The target is an HPF/RaiA family ribosome-associated protein from Bacteria candidate phyla.

Target sequence: MFSGGDFHEVARWLQNFAVSHAKRESPRIEAVVEADEAHPTTYGVRLRLGERWSPRIELDFKTVADNRGSLAWCNDLAAQVRNRARDLLGPSPPAAP

Starting nanobody, numbered sequentially along the chain: QLQLQESGPGLVKPSETLSLTCTVSGGPIFALGIYWSWIRQPPGKGLEWIGHISYDGNTKYNPSLKNRVTISVDTSKNQFSLKLSSVTAADTAVYYCARLFASSGDLLSRGQGTLVTVSS

A model of the two together, with the target as the first chain:
Amino acid sequence: MFSGGDFHEVARWLQNFAVSHAKRESPRIEAVVEADEAHPTTYGVRLRLGERWSPRIELDFKTVADNRGSLAWCNDLAAQVRNRARDLLGPSPPAAP
Amino acid sequence: QLQLQESGPGLVKPSETLSLTCTVSGGPIFALGIYWSWIRQPPGKGLEWIGHISYDGNTKYNPSLKNRVTISVDTSKNQFSLKLSSVTAADTAVYYCARLFASSGDLLSRGQGTLVTVSS
């Protein structure tokens, strides 16, 4: 990774990564990567199935930029994404009306 | 929760430019996987997609309108906008801004709509 990539390039990689791993669990799952361009230090990855959202995966920009070429780091992140996806496919948690 | 609100003039003269702004609150406009979209409904007709913009400025426009449509995004104000040039009475409609999933096109959220009338 030459400079690890700029904030937008890394965000795009992260979106593709999250979509790819979430859709391996189900093609119905959507993924969104949120950020604050004014404070370009973190990303929030969220998955959605129907009307349910996963908890956010909070990621530091420099950490993603430095590690997206690492198989071990990517396997760990993929597991986090797939765990969020599997939770969405399971039963809804008990509602607190 | 994310909300969208349209703003802009309700009356536009023929041949002029229709200009609307969508203000996004409760969540960031800087979001990958989302198309920030403009849709309209002329009186007595179905919904017509005008176009969309992603957070990075990439746009796609309805081919029947694309010569007249400009959509822009201002992430610092958490807003995106529509300009439709050279309007005629056929452009009278309720205009909506909306958040759609990029991969499916499914509607995630929509504003309440604003009527724009093209009349002298």

No binding was measured; every structure and outcome described here is a computed prediction.

## Mutant 1: S104R

The first change put arginine in place of the binder's S104, a CDR3 serine that hydrogen-bonded to target E30. With S104R, predicted binding came out weaker than for the parent, the best design so far. The mutant could not be placed reliably on the target. Although arginine complements glutamate in charge, it may have been too long for this spot.

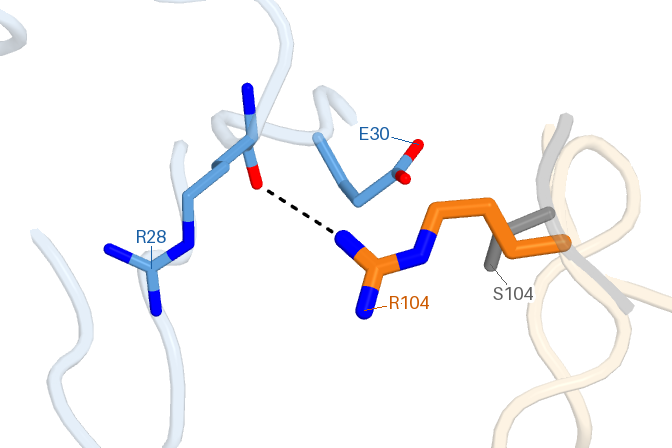
S104R beside target R28 and E30, with the old side chain gray, the new one orange and target residues blue. Throughout, dashed lines are the polar contacts of just the one model drawn; only those that persist from model to model count as bonds in the text.

## Mutant 2: I34T

In CDR1, I34 rested against V32 on a target strand and was changed to threonine. Compared with the parent, the mutant was predicted to bind more weakly. No dependable binding geometry emerged. Threonine is branched like isoleucine but smaller and more polar, so it probably made a poorer partner for valine.

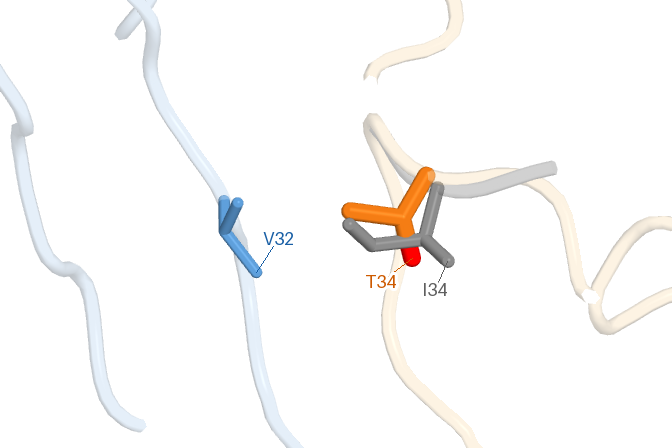
I34T next to target V32.

## Mutant 3: G33N

The neighbouring G33, which only grazed target Q15 and A31, became asparagine. Predicted affinity improved greatly, and this mutant became the parent.

N33 hydrogen-bonded to the backbone of target A31. Elsewhere, binder Y55 gained contact with target H8, while binder S104 lost its bond to target E30 and binder L108 left target W53. An unfavourable approach between binder D106 and target E30 also disappeared. The amide likely helped by gripping the strand where glycine had no side chain to offer, though relief of charge repulsion may have contributed.

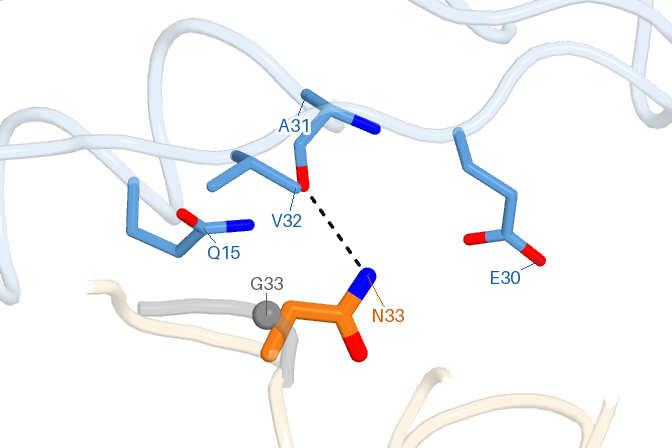
G33N among target Q15, E30, A31 and V32.

## Mutant 4: F30R

Arginine replaced F30 in CDR1, which lay against target F7, H8, A35 and E37 and shared a backbone hydrogen bond with that alanine. Binding after F30R was, by prediction, sharply reduced. The mutant's placement was uncertain. The phenyl ring had bridged a helix and a strand, a job for which a flexible, charged side chain seemed poorly suited, even with a glutamate nearby.

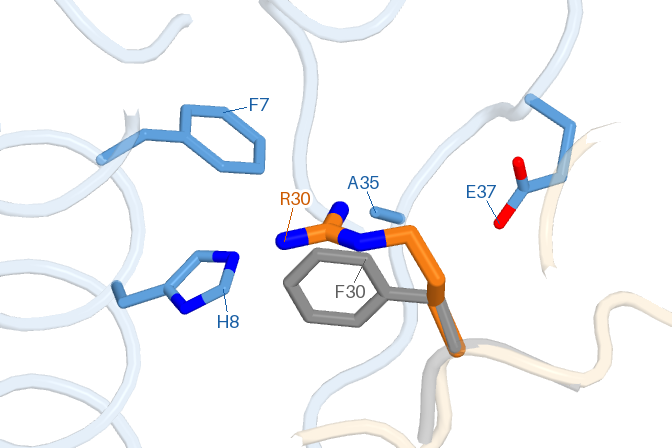
F30R laid onto the parent's pose, with target F7, H8, A35 and E37.

## Mutant 5: P28N

P28, a CDR1 proline in contact with target E34, was changed to asparagine. With P28N, modelled binding came out far weaker than for the parent. N28 sat against target A35 instead, and binder L32 lost its packing against target V33. Exchanging a rigid, nonpolar ring for a small polar group may have unsettled the loop beyond the changed position.

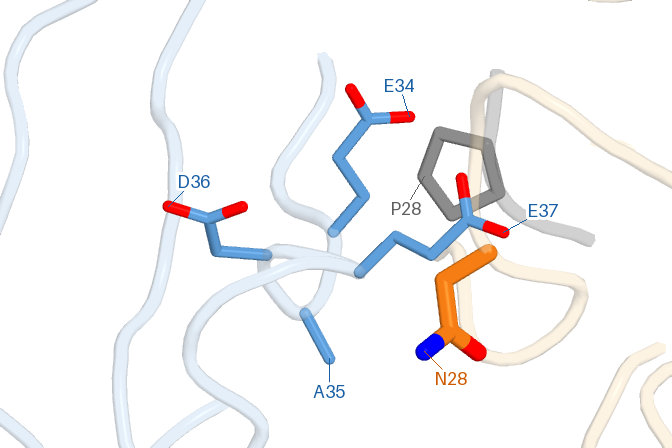
P28N near target E34, A35, D36 and E37.

## Mutant 6: N33Y

Tyrosine was tried in place of binder N33, the hydrogen-bond partner of the target's A31 backbone. Against the parent, this mutant was expected to bind much more weakly. It gave no trustworthy complex to inspect. With asparagine outperforming both glycine and tyrosine, the position appeared to need a compact polar group of suitable reach.

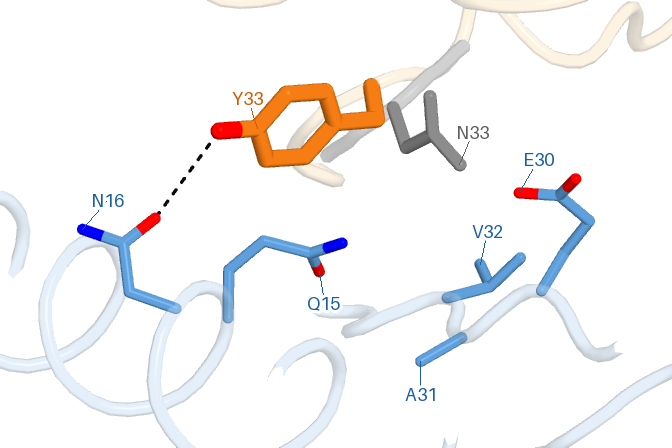
N33Y with target Q15, N16, E30, A31 and V32.

## Mutant 7: F101K

F101 in CDR3, which nestled against target E30, V32, R48 and W53, became lysine. Computed affinity fell far below the parent's. The new contacts could not be assigned with confidence. Lysine might have paired with target E30, but it probably covered the valine and tryptophan poorly, and it risked repulsion from target R48.

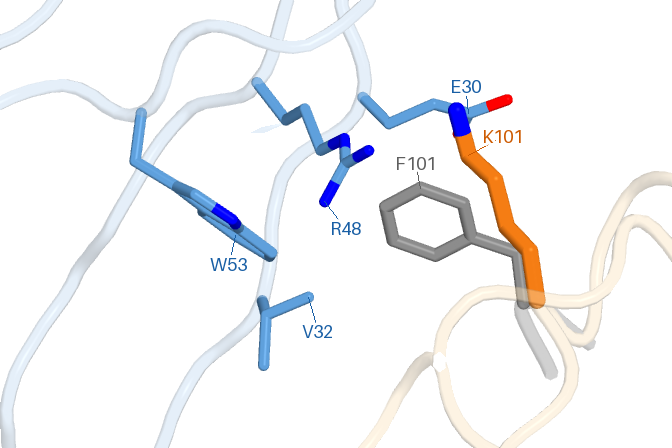
F101K overlaid on the parent's pose, with target E30, V32, R48 and W53.

## Mutant 8: L32F

Phenylalanine replaced L32 in CDR1. This leucine touched A11, R12 and Q15 on the target helix and V33 on the strand, with which it also formed a backbone hydrogen bond. After L32F, binding was predicted to be greatly reduced. No convincing arrangement was found. Both residues are hydrophobic, so shape was the likelier problem: a broad ring may not have fitted between helix and strand.

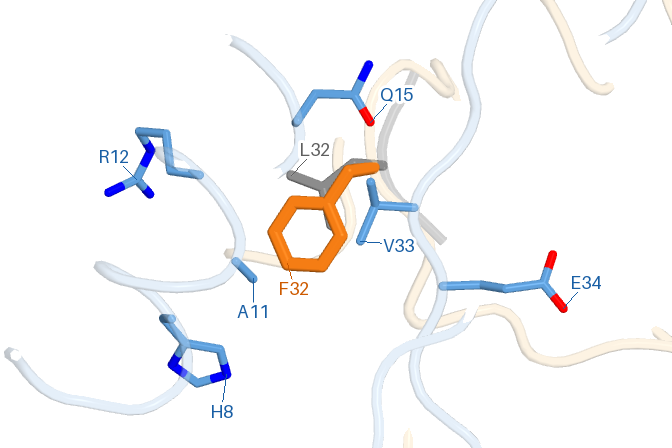
L32F amid target H8, A11, R12, Q15, V33 and E34.

## Mutant 9: L108I

L108 in CDR3 leaned on target R48 and was changed to its isomer, isoleucine. With L108I, predicted binding came out stronger than for the parent, and the change was carried forward alongside G33N.

I108 still leaned on the same arginine, while binder Y55 lost contact with target H8. These contacts did not explain the gain. Isoleucine branches closer to the backbone and may have steadied the loop.

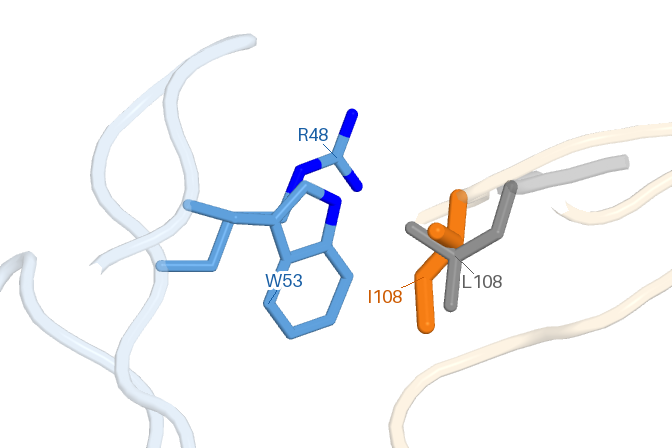
L108I beside target R48 and W53.

## Mutant 10: L32F on the new parent

L32F was tried again, now with I108 present. Binder L32 still touched target A11, R12, Q15 and V33 and kept its backbone bond. Relative to this parent, the mutant was predicted to bind far more weakly. Its position on the target was again unresolved. The same result in two backgrounds supported the idea of a local limit on size or shape.

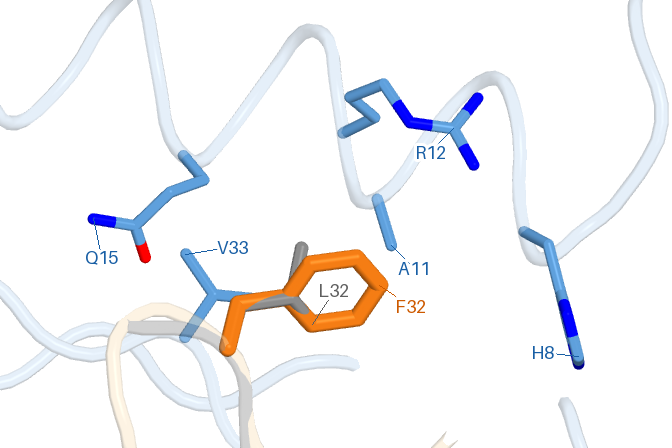
L32F with target H8, A11, R12, Q15 and V33.

## Mutant 11: F101E

Glutamate replaced binder F101, whose ring covered target E30, V32, R48 and W53. Modelled affinity dropped steeply from that of the parent. No reliable complex showed whether the acid could reach target R48. Since both charges had now fared badly, loss of the nonpolar ring was a simpler explanation than the sign of the charge.

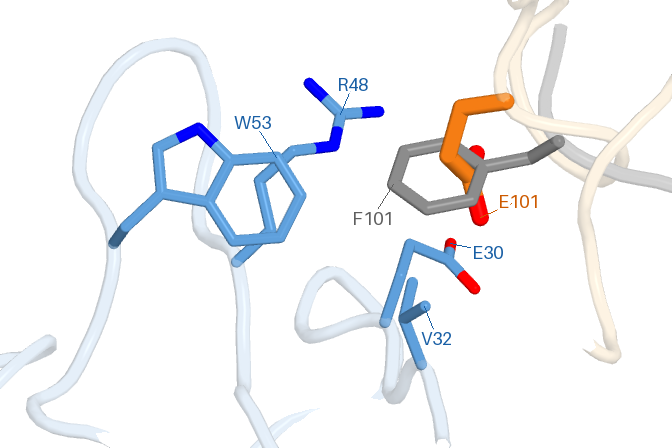
F101E among target E30, V32, R48 and W53.

## Mutant 12: L107Q

L107 in CDR3, which only brushed target R48, became glutamine. Binding after L107Q was essentially unchanged in the prediction, and the parent was kept. Q107 made no consistent contact with the target. The position probably tolerated a polar residue because the leucine had contributed little to the interface.

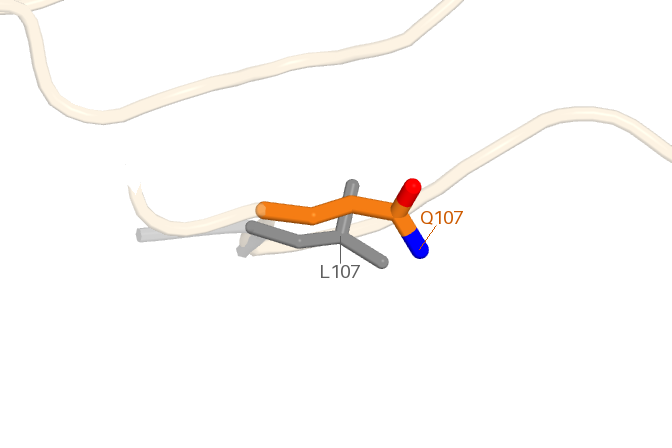
L107Q, with no target residue close enough to be drawn.

## Mutant 13: F101D

Binder F101 was next changed to aspartate, removing the ring that met target E30, V32, R48 and W53. With F101D, computed binding came out much weaker than for the parent. The binding geometry remained doubtful. Aspartate offers even less nonpolar surface than lysine or glutamate, so the result fitted the view that this patch favoured broad hydrophobic cover despite its charged residues.

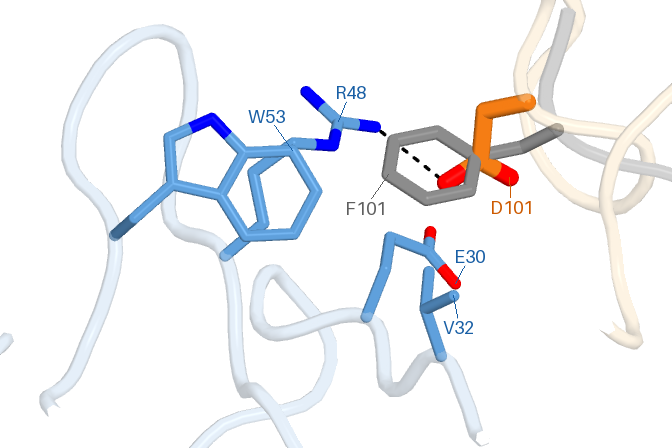
F101D with target E30, V32, R48 and W53.

## Mutant 14: I34W

Tryptophan took the place of binder I34, the packing partner of target V32. Set against the parent, the mutant was expected to bind far less tightly. It could not be positioned with any certainty. Taken with I34T, this suggested that the site wanted a nonpolar side chain of moderate size, with threonine too small or polar and tryptophan too bulky.

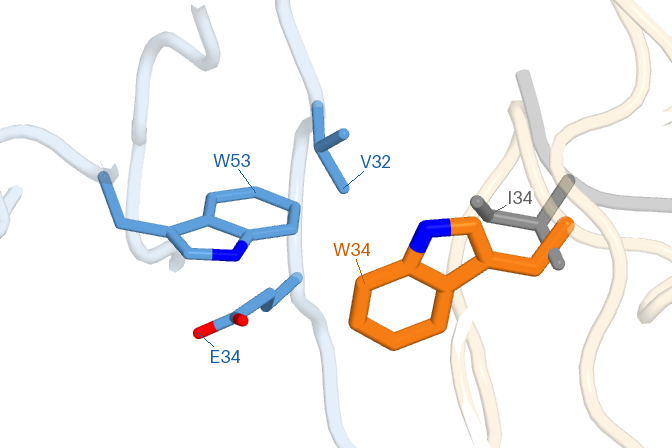
I34W near target V32, E34 and W53.

## Mutant 15: I108P

Binder I108, resting on target R48, was changed to proline. Predicted affinity was greatly diminished relative to the parent. P108 made only glancing contact with the arginine. Binder D106 gained a salt bridge to target R48, but binder N33 lost a hydrogen bond that it made to target E30 in the parent. Proline restricts the backbone and may have reshaped CDR3 at a cost the salt bridge could not repay.

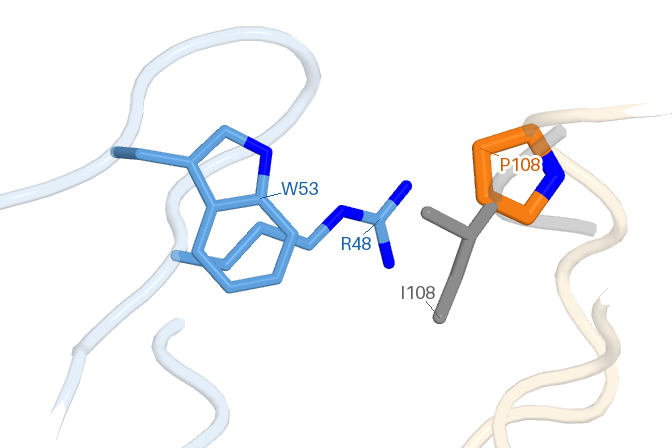
I108P beside target R48 and W53.

## Mutant 16: P28F

Phenylalanine replaced binder P28, which in this parent touched target E34 and A35. After P28F, binding was predicted to improve, and the change was kept.

F28 lay against target A35 and the loop residue D36, and binder F30 gained contact with target A11. Both P28N and P28F gave up the proline and its contact with target E34, so neither feature seemed essential. More plausibly, the position rewarded nonpolar surface, which phenylalanine supplied and asparagine lacked.

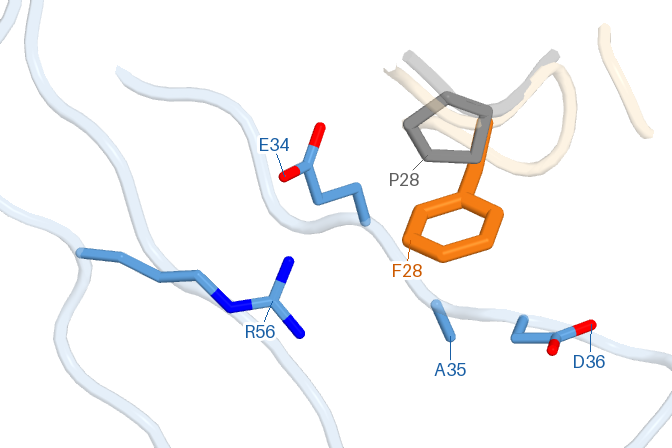
P28F with target E34, A35, D36 and R56.

## The resulting design

The best design combined P28F, G33N and L108I. It was predicted to bind far better than the starting nanobody, and its interface was modelled with confidence.

Final sequence: QLQLQESGPGLVKPSETLSLTCTVSGGFIFALNIYWSWIRQPPGKGLEWIGHISYDGNTKYNPSLKNRVTISVDTSKNQFSLKLSSVTAADTAVYYCARLFASSGDLISRGQGTLVTVSS

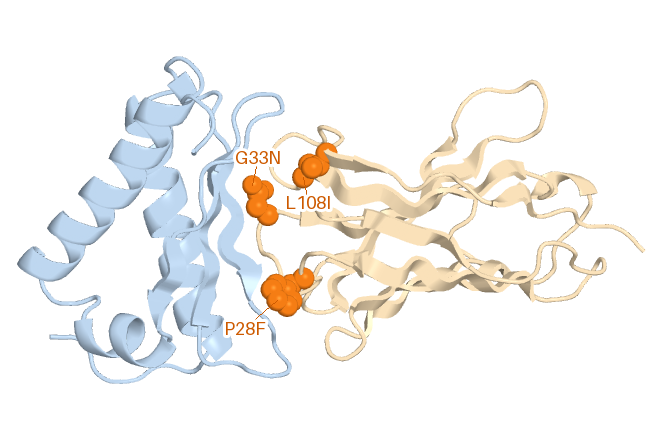
The whole final complex, with the target pale blue, the binder pale orange and side chains that differ from the start as orange spheres.

## What this target wants

The predictions favoured a binder whose CDR1 followed the target strand from E30 to A35 while reaching the adjacent helix. Binder positions 30 and 32 supplied both backbone hydrogen bonds and packing, with an aromatic ring preferred at 30 and leucine at 32. Around them, the preferred residues were phenylalanine at 28, a compact hydrogen-bonding asparagine at 33 and a medium-sized hydrophobe at 34.

In CDR3, the predictions favoured phenylalanine at 101, over target V32, R48 and W53, and isoleucine at 108, against target R48. Binder position 107 tolerated glutamine. Binder S103 and framework T75 hydrogen-bonded to target E30 and E37, respectively, but neither was varied.

The changes to avoid, by these predictions, were charged replacements for the binder's rings at 30 and 101, large aromatics at 32 to 34, small polar residues at 28 and 34, arginine at 104 and proline at 108. Although the site carried several charges, close nonpolar fit and well-placed hydrogen bonds fared better than adding an opposite charge.